A binder for this site has to cover a largely helical surface rich in leucine and alanine, with a phenylalanine among them, while also accommodating the serine, glutamine and glutamate side chains that interrupt it. The chemical problem is where to bury nonpolar surface and where to offer a polar partner. The target is an extradiol ring-cleavage dioxygenase LigAB LigA subunit domain-containing protein, possibly just one domain of it, and the binder is a nanobody. All structures and changes in binding here are computed, not measured.

Target sequence: MSQQAVEQTLGKLLTDESFRERFFTTPRETVSAAGLRLSDIELSALSGLSRSALRSFSASLDPRICRLGPAPQSSPGEQRP

Starting nanobody: QVQLQESGGGLVQAGGSLRLSCAASRSISSFFAINWYRQPPGMQRELVATIFENDLTYYADSVKGRFTISRDRARNTVYLQMNSLKPEDTGVYYCNAYELRSSTDEGENYWGQGTQVTVSS

A model of the two together, with the target as the first chain:
């Protein structure tokens, strides 16, 4: 149904640790509770991503580095000047 | 260990299109995610688009509907098709690959050198 719903779910998986943990435990309930309408194919694709890889990737995007702007030389919370 | 080389940047008028390429020195099938970031003049680098190992894609709100990330596994290349370009899309675009190391919660980022995109009004 919706690439938009898939992207919204990915956004939550990348930025919201609580949502990510619930999603990999009860994916259908979690997306329904968040108002996201996903087909079975879309839900299966999202559930096929590794939980630990998503957590690690999300941490590399660190929300303290402004709006998803990670760089190897930039520490969390440091952006230069 | 992994080398990423961006190409395809340039000067384009607003409303135009560009396709960026990111060639990897080894198989892109080993990466959990491959990303495009951009750094606008005087601003912090920001995530633009991601393609995950199973071909799911994610886009920043500012580029949704205009940009498409894709890949060619046989050529070890990831693309960013940029349509309906706006002056605010101006910046240096970086390719980034995220590879997960074994069963630990740590991964490694590999960065390209960047390619300049300038959108004139």
């Amino acid at each position: 149904m919706s690439q938009q719903a898939v992207e919204q779910t990915l956004g939550k998986l990348l930025t919201d640790e609580s949502f990510r943990e619930r999603f990999f435990t009860t994916p259908r309930e979690t997306v329904s509770a968040a108002g996201l309408r996903l087909s079975d194919i879309e839900l299966s694709a999202l559930s096929g991503l590794s939980r630990s890889a998503l957590r690690s990737f999300s941490a590399s995007l660190d929300p303290r580095i402004c709006r998803l702007g990670p760089a190897p030389q930039s520490s969390p919370g440091e952006q230069r000047p | 260990q992994v080398q990423l080389q961006e190409s395809g940047g340039g000067l384009v008028q607003a409303g135009g299109s560009l396709r960026l390429s990111c060639a990897a020195s080894r198989s892109i099938s080993s990466f959990f995610a491959i990303n495009w970031y951009r750094q606008p003049p005087g601003m912090q680098r920001e995530l633009v688009a991601t393609i995950f190992e199973n071909d799911l894609t994610y886009y920043a709100d500012s580029v949704k509907g205009r940009f498409t990330i894709s890949r060619d596994r046989a050529r070890n290349t990831v693309y960013l098709q940029m349509n309906s370009l706006k002056p605010e899309d101006t910046g240096v675009y970086y390719c980034n690959a995220y590879e997960l190391r074994s069963s630990t919660d740590e991964g490694e980022n590999y960065w390209g050198q960047g390619t300049q995109v300038t959108v004139s009004s």

Numbering runs sequentially along each chain and follows no antibody scheme. Each step makes a mutation in the baseline, the best design up to that point, and is judged against it.

## Step 1: Y59F

Once Y59F is made, the binder is predicted to grip the target about as tightly as the baseline does. Tyr59, in CDR2, rests against the target's Glu7, whereas phenylalanine only grazes it. Since losing the hydroxyl and loosening the contact change so little, the tyrosine seems to contribute little here. The baseline is unchanged.

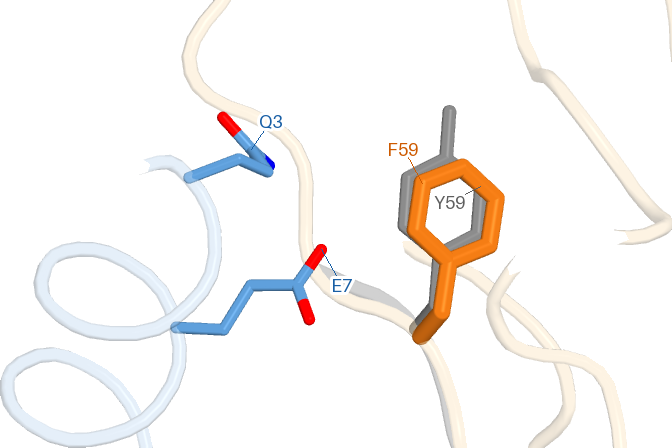
Y59F beside the target's Gln3 and Glu7, with the old side chain in gray, the new one in orange and target residues in blue. Here and below, any dashes link polar atoms that lie close in one sampled model; the text follows the consensus of the predictions, so the two can differ.

## Step 2: Y58Q

With Y58Q, predicted binding goes down sharply. Tyr58, also in CDR2, lies across the target's Leu10, Gly11 and Leu14. Glycine has no side chain, so it leaves a shallow space on the helix that a flat ring can cover. Glutamine is flexible and polar and probably cannot do the same, though the variant has no reliable placement in which to check this. Tyr58 stays.

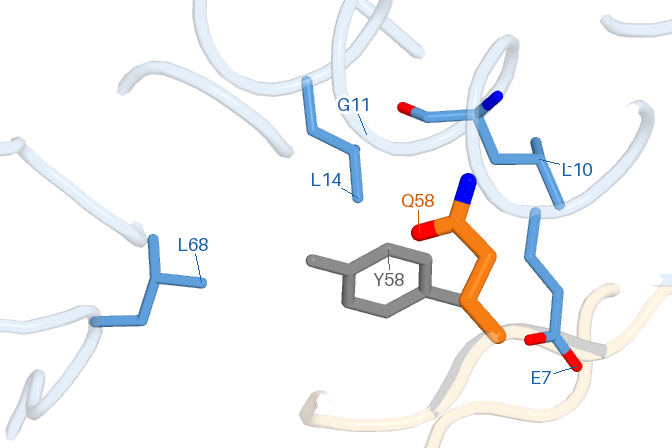
Y58Q overlaid on the baseline pose, with the target's Glu7, Leu10, Gly11, Leu14 and Leu68.

## Step 3: L56N

L56N probably impairs binding severely. The binder's Leu56, in CDR2, nestles against the target's Ala45, Leu46 and Leu49, all of them aliphatic. Asparagine is of similar size, but its amide would have to shed water for side chains that cannot hydrogen-bond to it. That cost is a likely explanation, although the modelled complex is too uncertain to show it. The leucine is kept.

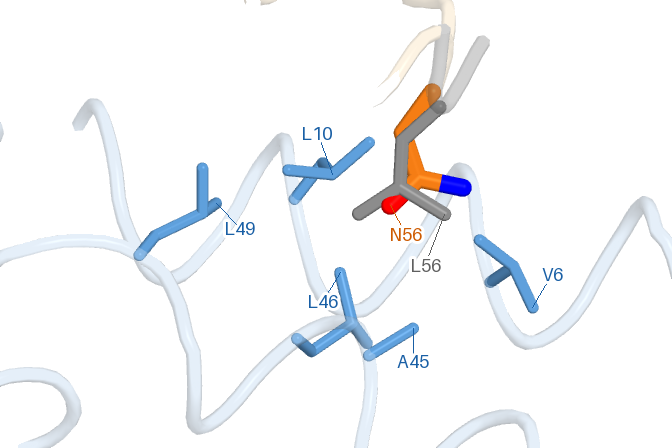
L56N among the target's Val6, Leu10, Ala45, Leu46 and Leu49.

## Step 4: F32L

The complex between the target and the F32L variant is predicted to hold together less tightly than the baseline. Phe32, in CDR1, fits against the target's Leu49, Ala53, Leu54 and Phe57. Leucine is still hydrophobic, but it is smaller and lacks an aromatic face to present to that phenylalanine. No dependable pose emerges, so poorer filling of the patch is an inference. Phe32 remains.

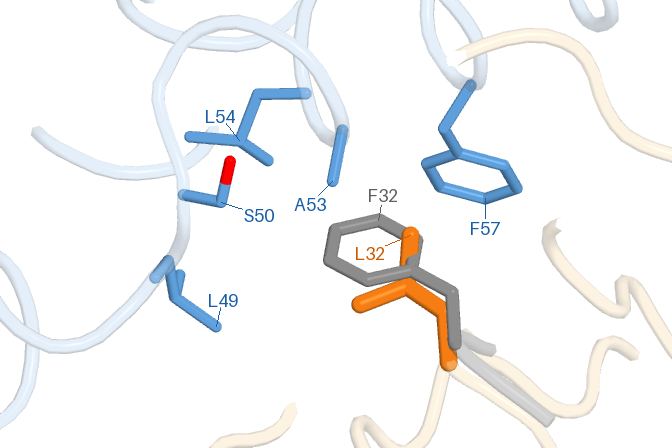
F32L with the target's Leu49, Ser50, Ala53, Leu54 and Phe57.

## Step 5: F52H

Should F52H be made, recognition of the target is expected to deteriorate badly. Phe52, in CDR2, spans two parts of the target, touching Leu10 and Leu14 on one side and Leu49 and Phe57 on the other. Histidine keeps a flat ring, but a smaller one whose nitrogens need polar partners. The variant cannot be placed with confidence, and I suspect these surroundings are too greasy for it. The baseline keeps Phe52.

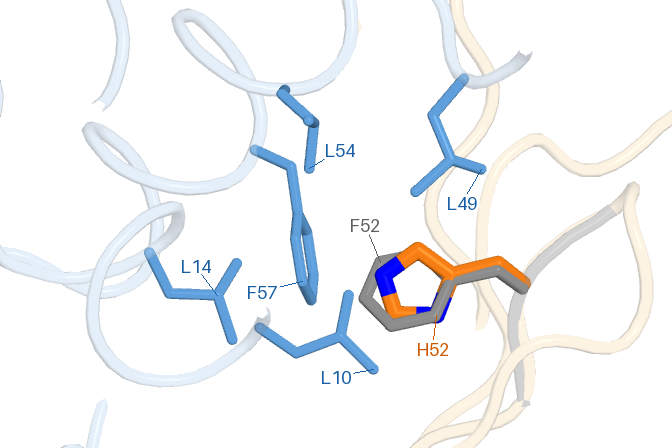
F52H superimposed on the baseline pose, with the target's Leu10, Leu14, Leu49, Leu54 and Phe57.

## Step 6: Y98N

For the binder carrying Y98N, the modelled association is strongly disfavored relative to the baseline. Tyr98, in CDR3, hydrogen-bonds to both the side chain and backbone of the target's Ser56, and leans on Ser56, Phe57 and Ser60. Asparagine can form hydrogen bonds too, but has neither the reach nor the ring. With no trustworthy pose, this step cannot tell us which loss matters. The mutation is dropped.

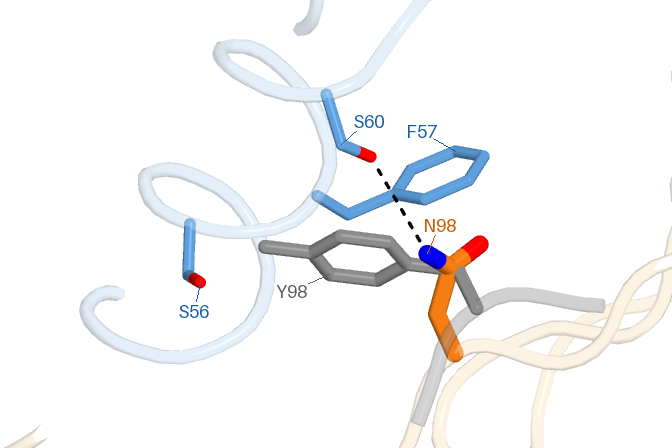
Y98N near the target's Ser56, Phe57 and Ser60.

## Step 7: T57L

With T57L in place, the binder is expected to hold the target about as firmly as the baseline does. Thr57, in CDR2, hydrogen-bonds to the target's Gln3. Leucine gives up that bond and only brushes Gln3, Glu7 and Leu10, while the binder's framework Leu47 gains a contact with the target's Ile65. Either the bond is worth little or the new contacts offset it. Thr57 is retained.

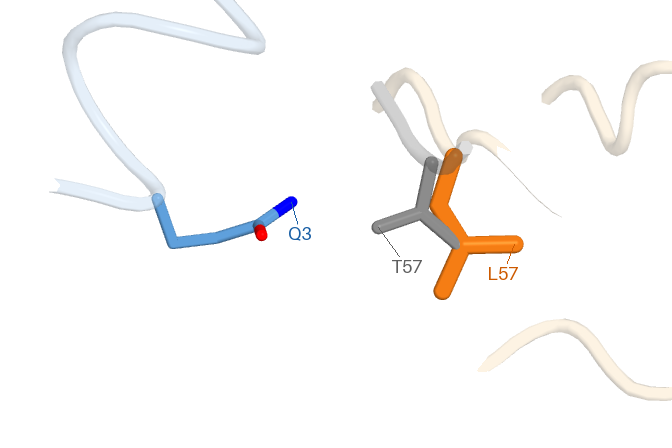
T57L next to the target's Gln3.

## Step 8: Y98F

Predicted binding goes up with Y98F. Removing the tyrosine's hydroxyl costs the hydrogen bonds to the target's Ser56, and the contact with Ser60 goes too, but the ring stays against Ser56 and Phe57. Elsewhere in CDR3, the backbone of Gly107 now hydrogen-bonds to the target's Ser56, and Leu100 reaches the target's Ser52. Taken with Y98N, this suggests that the ring is what counts, and that the serine can be satisfied another way. Y98F joins the baseline.

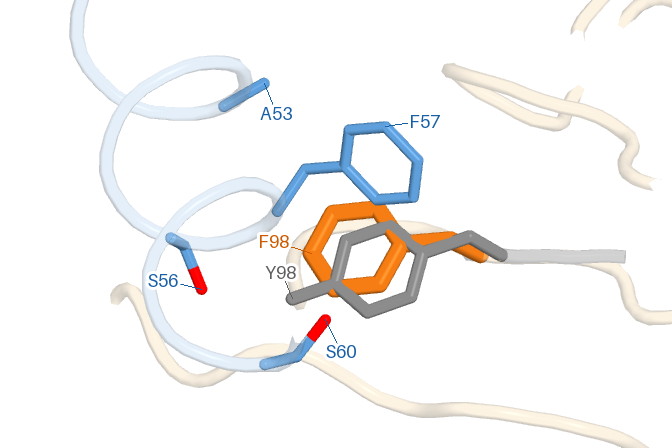
Y98F with the target's Ala53, Ser56, Phe57 and Ser60.

## Step 9: F32M

F32M probably weakens binding a great deal. In the new baseline, Phe32 still sits against the target's Leu49, Ala53, Leu54 and Phe57. Methionine is nonpolar and adaptable, but it offers no broad, rigid face and loses conformational freedom on burial. The variant yields no convincing pose. As with leucine, hydrophobicity alone appears insufficient, and Phe32 stays.

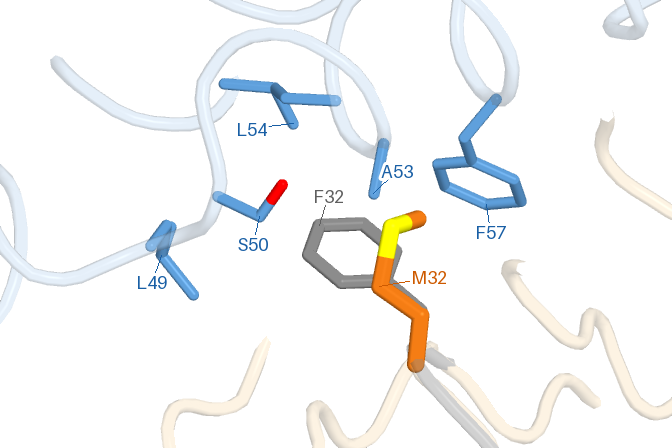
F32M laid onto the baseline pose, with the target's Leu49, Ser50, Ala53, Leu54 and Phe57.

## Step 10: N54D

The N54D variant is predicted to form a looser complex with the target than the baseline does. Asn54, in CDR2, hydrogen-bonds to the backbone of the target's Ala45. Aspartate has nearly the same shape, yet loses the bond and makes only glancing contact with Ala45 and Leu49. It cannot donate to a backbone carbonyl, and it brings a charge to a nonpolar edge; either could be responsible. Asn54 is kept.

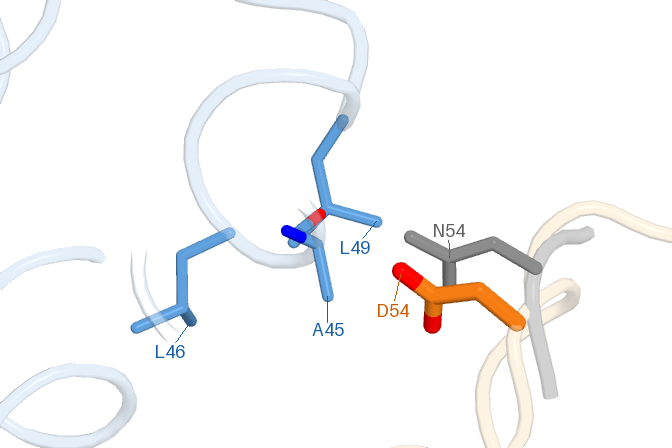
N54D beside the target's Ala45, Leu46 and Leu49.

## Step 11: F32L

Should F32L be made in the baseline that now carries Phe98, predicted recognition deteriorates steeply. Phe32 again gives up its fit against the target's Leu49, Ala53, Leu54 and Phe57, and again the leucine variant cannot be positioned reliably. The drop is larger than in step 4, for reasons the contacts do not reveal. The ring appears necessary in both backgrounds, and it stays.

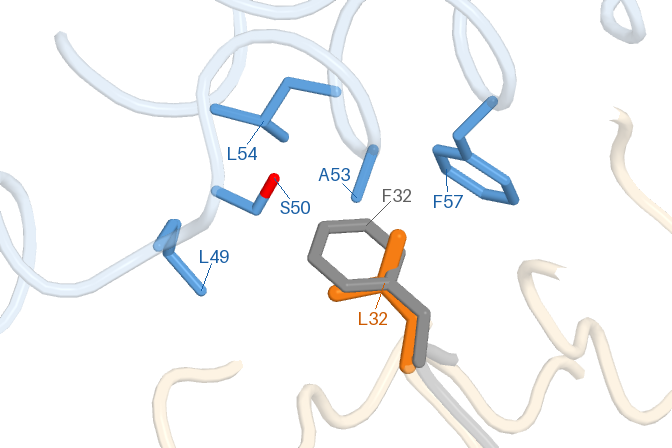
F32L in the Phe98 background, with the target's Leu49, Ser50, Ala53, Leu54 and Phe57.

## Step 12: Y58D

With Y58D, the computed association is heavily disfavored relative to the baseline. Tyr58 here touches the target's Glu7 and Leu68 as well as Leu10, Gly11 and Leu14. Aspartate is too short to cover that surface and would put a negative charge among leucines and near a glutamate. The pose is uncertain, but the result agrees with Y58Q in pointing to a need for the ring. The mutation is discarded.

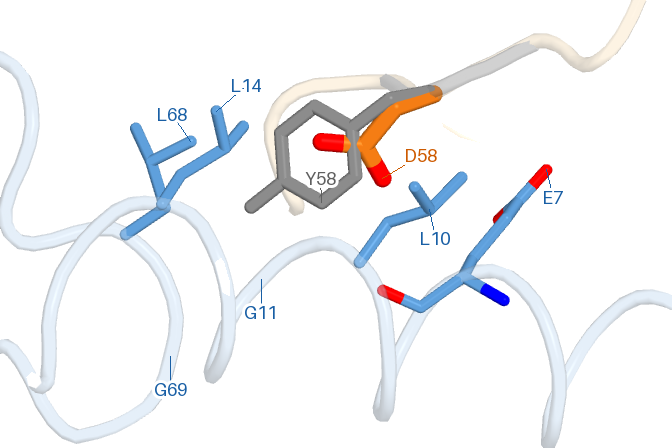
Y58D overlaid on the baseline pose, with the target's Glu7, Leu10, Gly11, Leu14, Leu68 and Gly69.

## Step 13: L56A

Once L56A is made, the binder is predicted to grip the target more loosely than the baseline does. Where the binder's Leu56 fills the space by the target's Ala45, Leu46 and Leu49, alanine barely reaches Leu10 and Leu46. Alanine removes bulk without adding polarity, which may be why its penalty is milder than asparagine's, although the baselines differ. Leu56 remains.

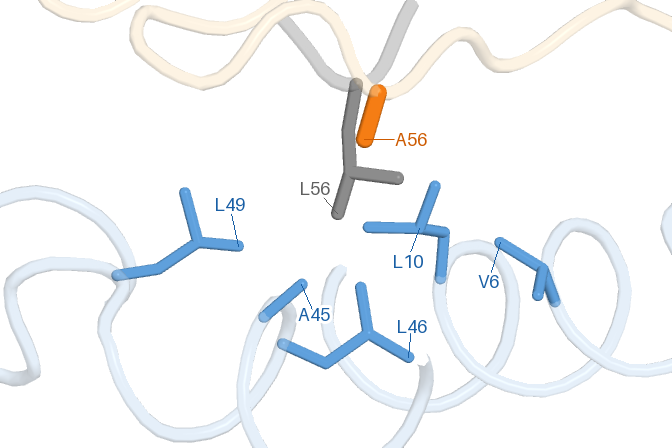
L56A among the target's Val6, Leu10, Ala45, Leu46 and Leu49.

## Step 14: Y59R

With Y59R, predicted binding goes up substantially. Tyr59 merely rests on the target's Glu7, whereas arginine forms a salt bridge with it, and the pair also gains a backbone hydrogen bond. The binder's Phe52 loses touch with the target's Leu14, apparently an affordable loss. Swapping one ring for another here made little difference, so the gain plausibly comes from giving the carboxylate a positive partner. Y59R is carried forward alongside Y98F.

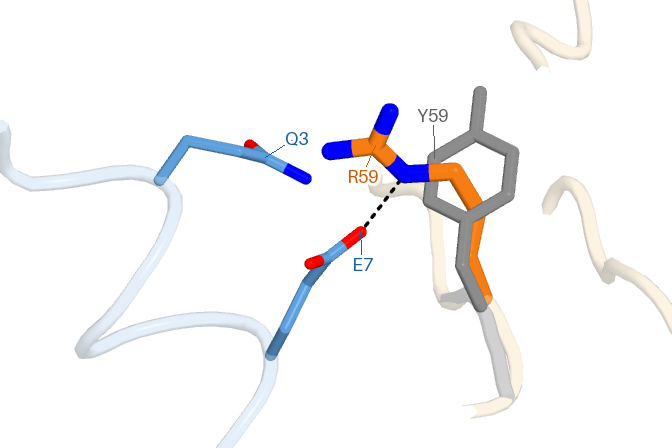
Y59R beside the target's Gln3 and Glu7.

## Step 15: N54A

N54A probably makes no appreciable difference to binding. Alanine gives up the hydrogen bond from the binder's Asn54 to the backbone of the target's Ala45 and only skims that residue. Meanwhile the binder's Phe52 regains the target's Leu14, and framework Tyr37 loses the target's Leu61. The bond thus looks dispensable, which suggests that aspartate's charge was the trouble in step 10. The baseline keeps Asn54.

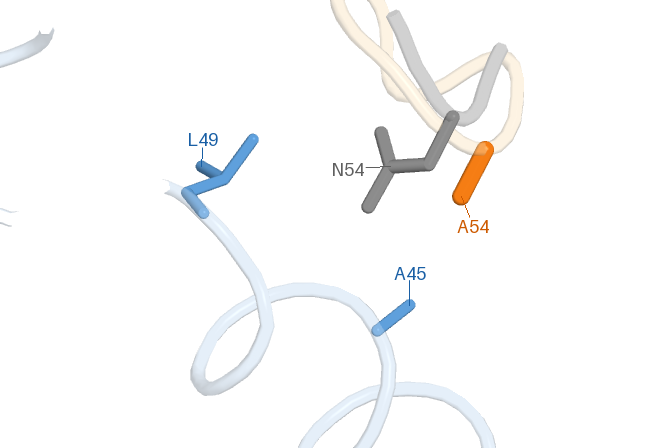
N54A near the target's Ala45 and Leu49.

## Step 16: Y58E

The complex with the Y58E variant is predicted to be far weaker than the baseline. Glutamate keeps contact with the target's Leu10 and hydrogen-bonds to the backbone of Gly11, but loses the tyrosine's contacts with Glu7 and Leu14. The binder's Lys64 gains a salt bridge to the target's Glu7, while Tyr37 parts from the target's Leu61. The new polar interactions evidently do not make up for what is lost, most likely the ring's cover of the helix. Tyr58 stays.

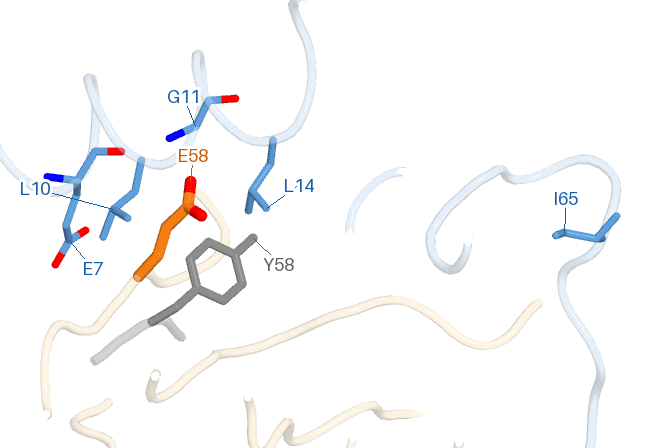
Y58E with the target's Glu7, Leu10, Gly11, Leu14 and Ile65.

## Step 17: N109R

Should N109R be made, recognition of the target is expected to continue essentially unaltered. Asn109, in CDR3, makes only marginal contact with the target's Ser60, and so does arginine, although the binder shifts on the target. Unlike Arg59, this arginine forms no salt bridge, so positive charge without a partner seems to buy nothing. The mutation is not adopted.

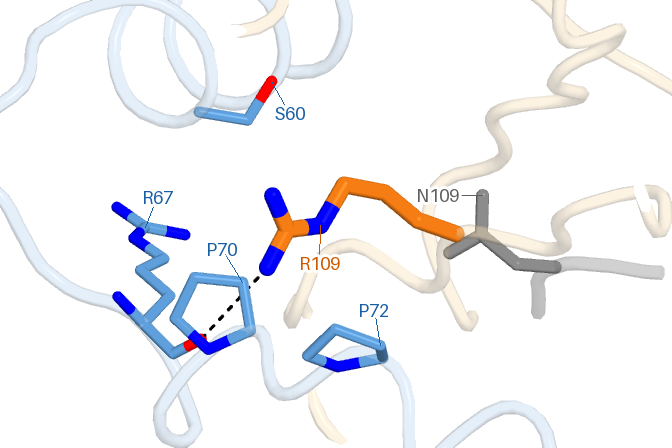
N109R with the target's Ser60, Arg67, Pro70 and Pro72.

## What the target wants

The best design carries Y98F and Y59R. Its interface is modelled with confidence, and it is predicted to bind far better than the starting nanobody.

Final sequence: QVQLQESGGGLVQAGGSLRLSCAASRSISSFFAINWYRQPPGMQRELVATIFENDLTYRADSVKGRFTISRDRARNTVYLQMNSLKPEDTGVYYCNAFELRSSTDEGENYWGQGTQVTVSS

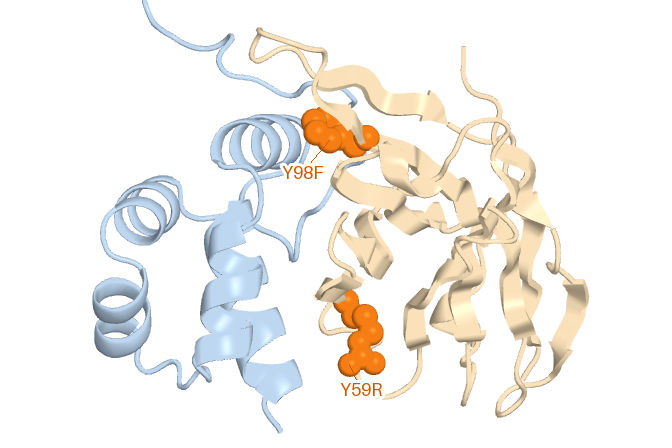
The whole final complex, with the target in pale blue, the binder in pale orange and the side chains changed by Y59R and Y98F as orange spheres.

The predictions favor an aromatic core around the target's Phe57, supplied by phenylalanines at binder positions 32, 52 and 98. The binder's Tyr58 should cover the target's Leu10, Gly11 and Leu14, and its Leu56 should supply nonpolar bulk against Ala45 and Leu46. Among the polar changes, they favor arginine at binder position 59, paired with the target's Glu7.

Binder positions 54, 57 and 109 look more forgiving, each accepting a substitution without gain. The binder's Ala33, Asn35 and Thr50 also touch the target's Phe57 but remain untested, as do the framework contacts.

The predictions argue against replacing the core rings with aliphatic or smaller polar side chains, shrinking Leu56 or making it polar, and putting acids at binder positions 54 or 58. Here they favor keeping well-fitted nonpolar surface over preserving any particular side-chain hydrogen bond, and adding charge where the target offers a counter-charge.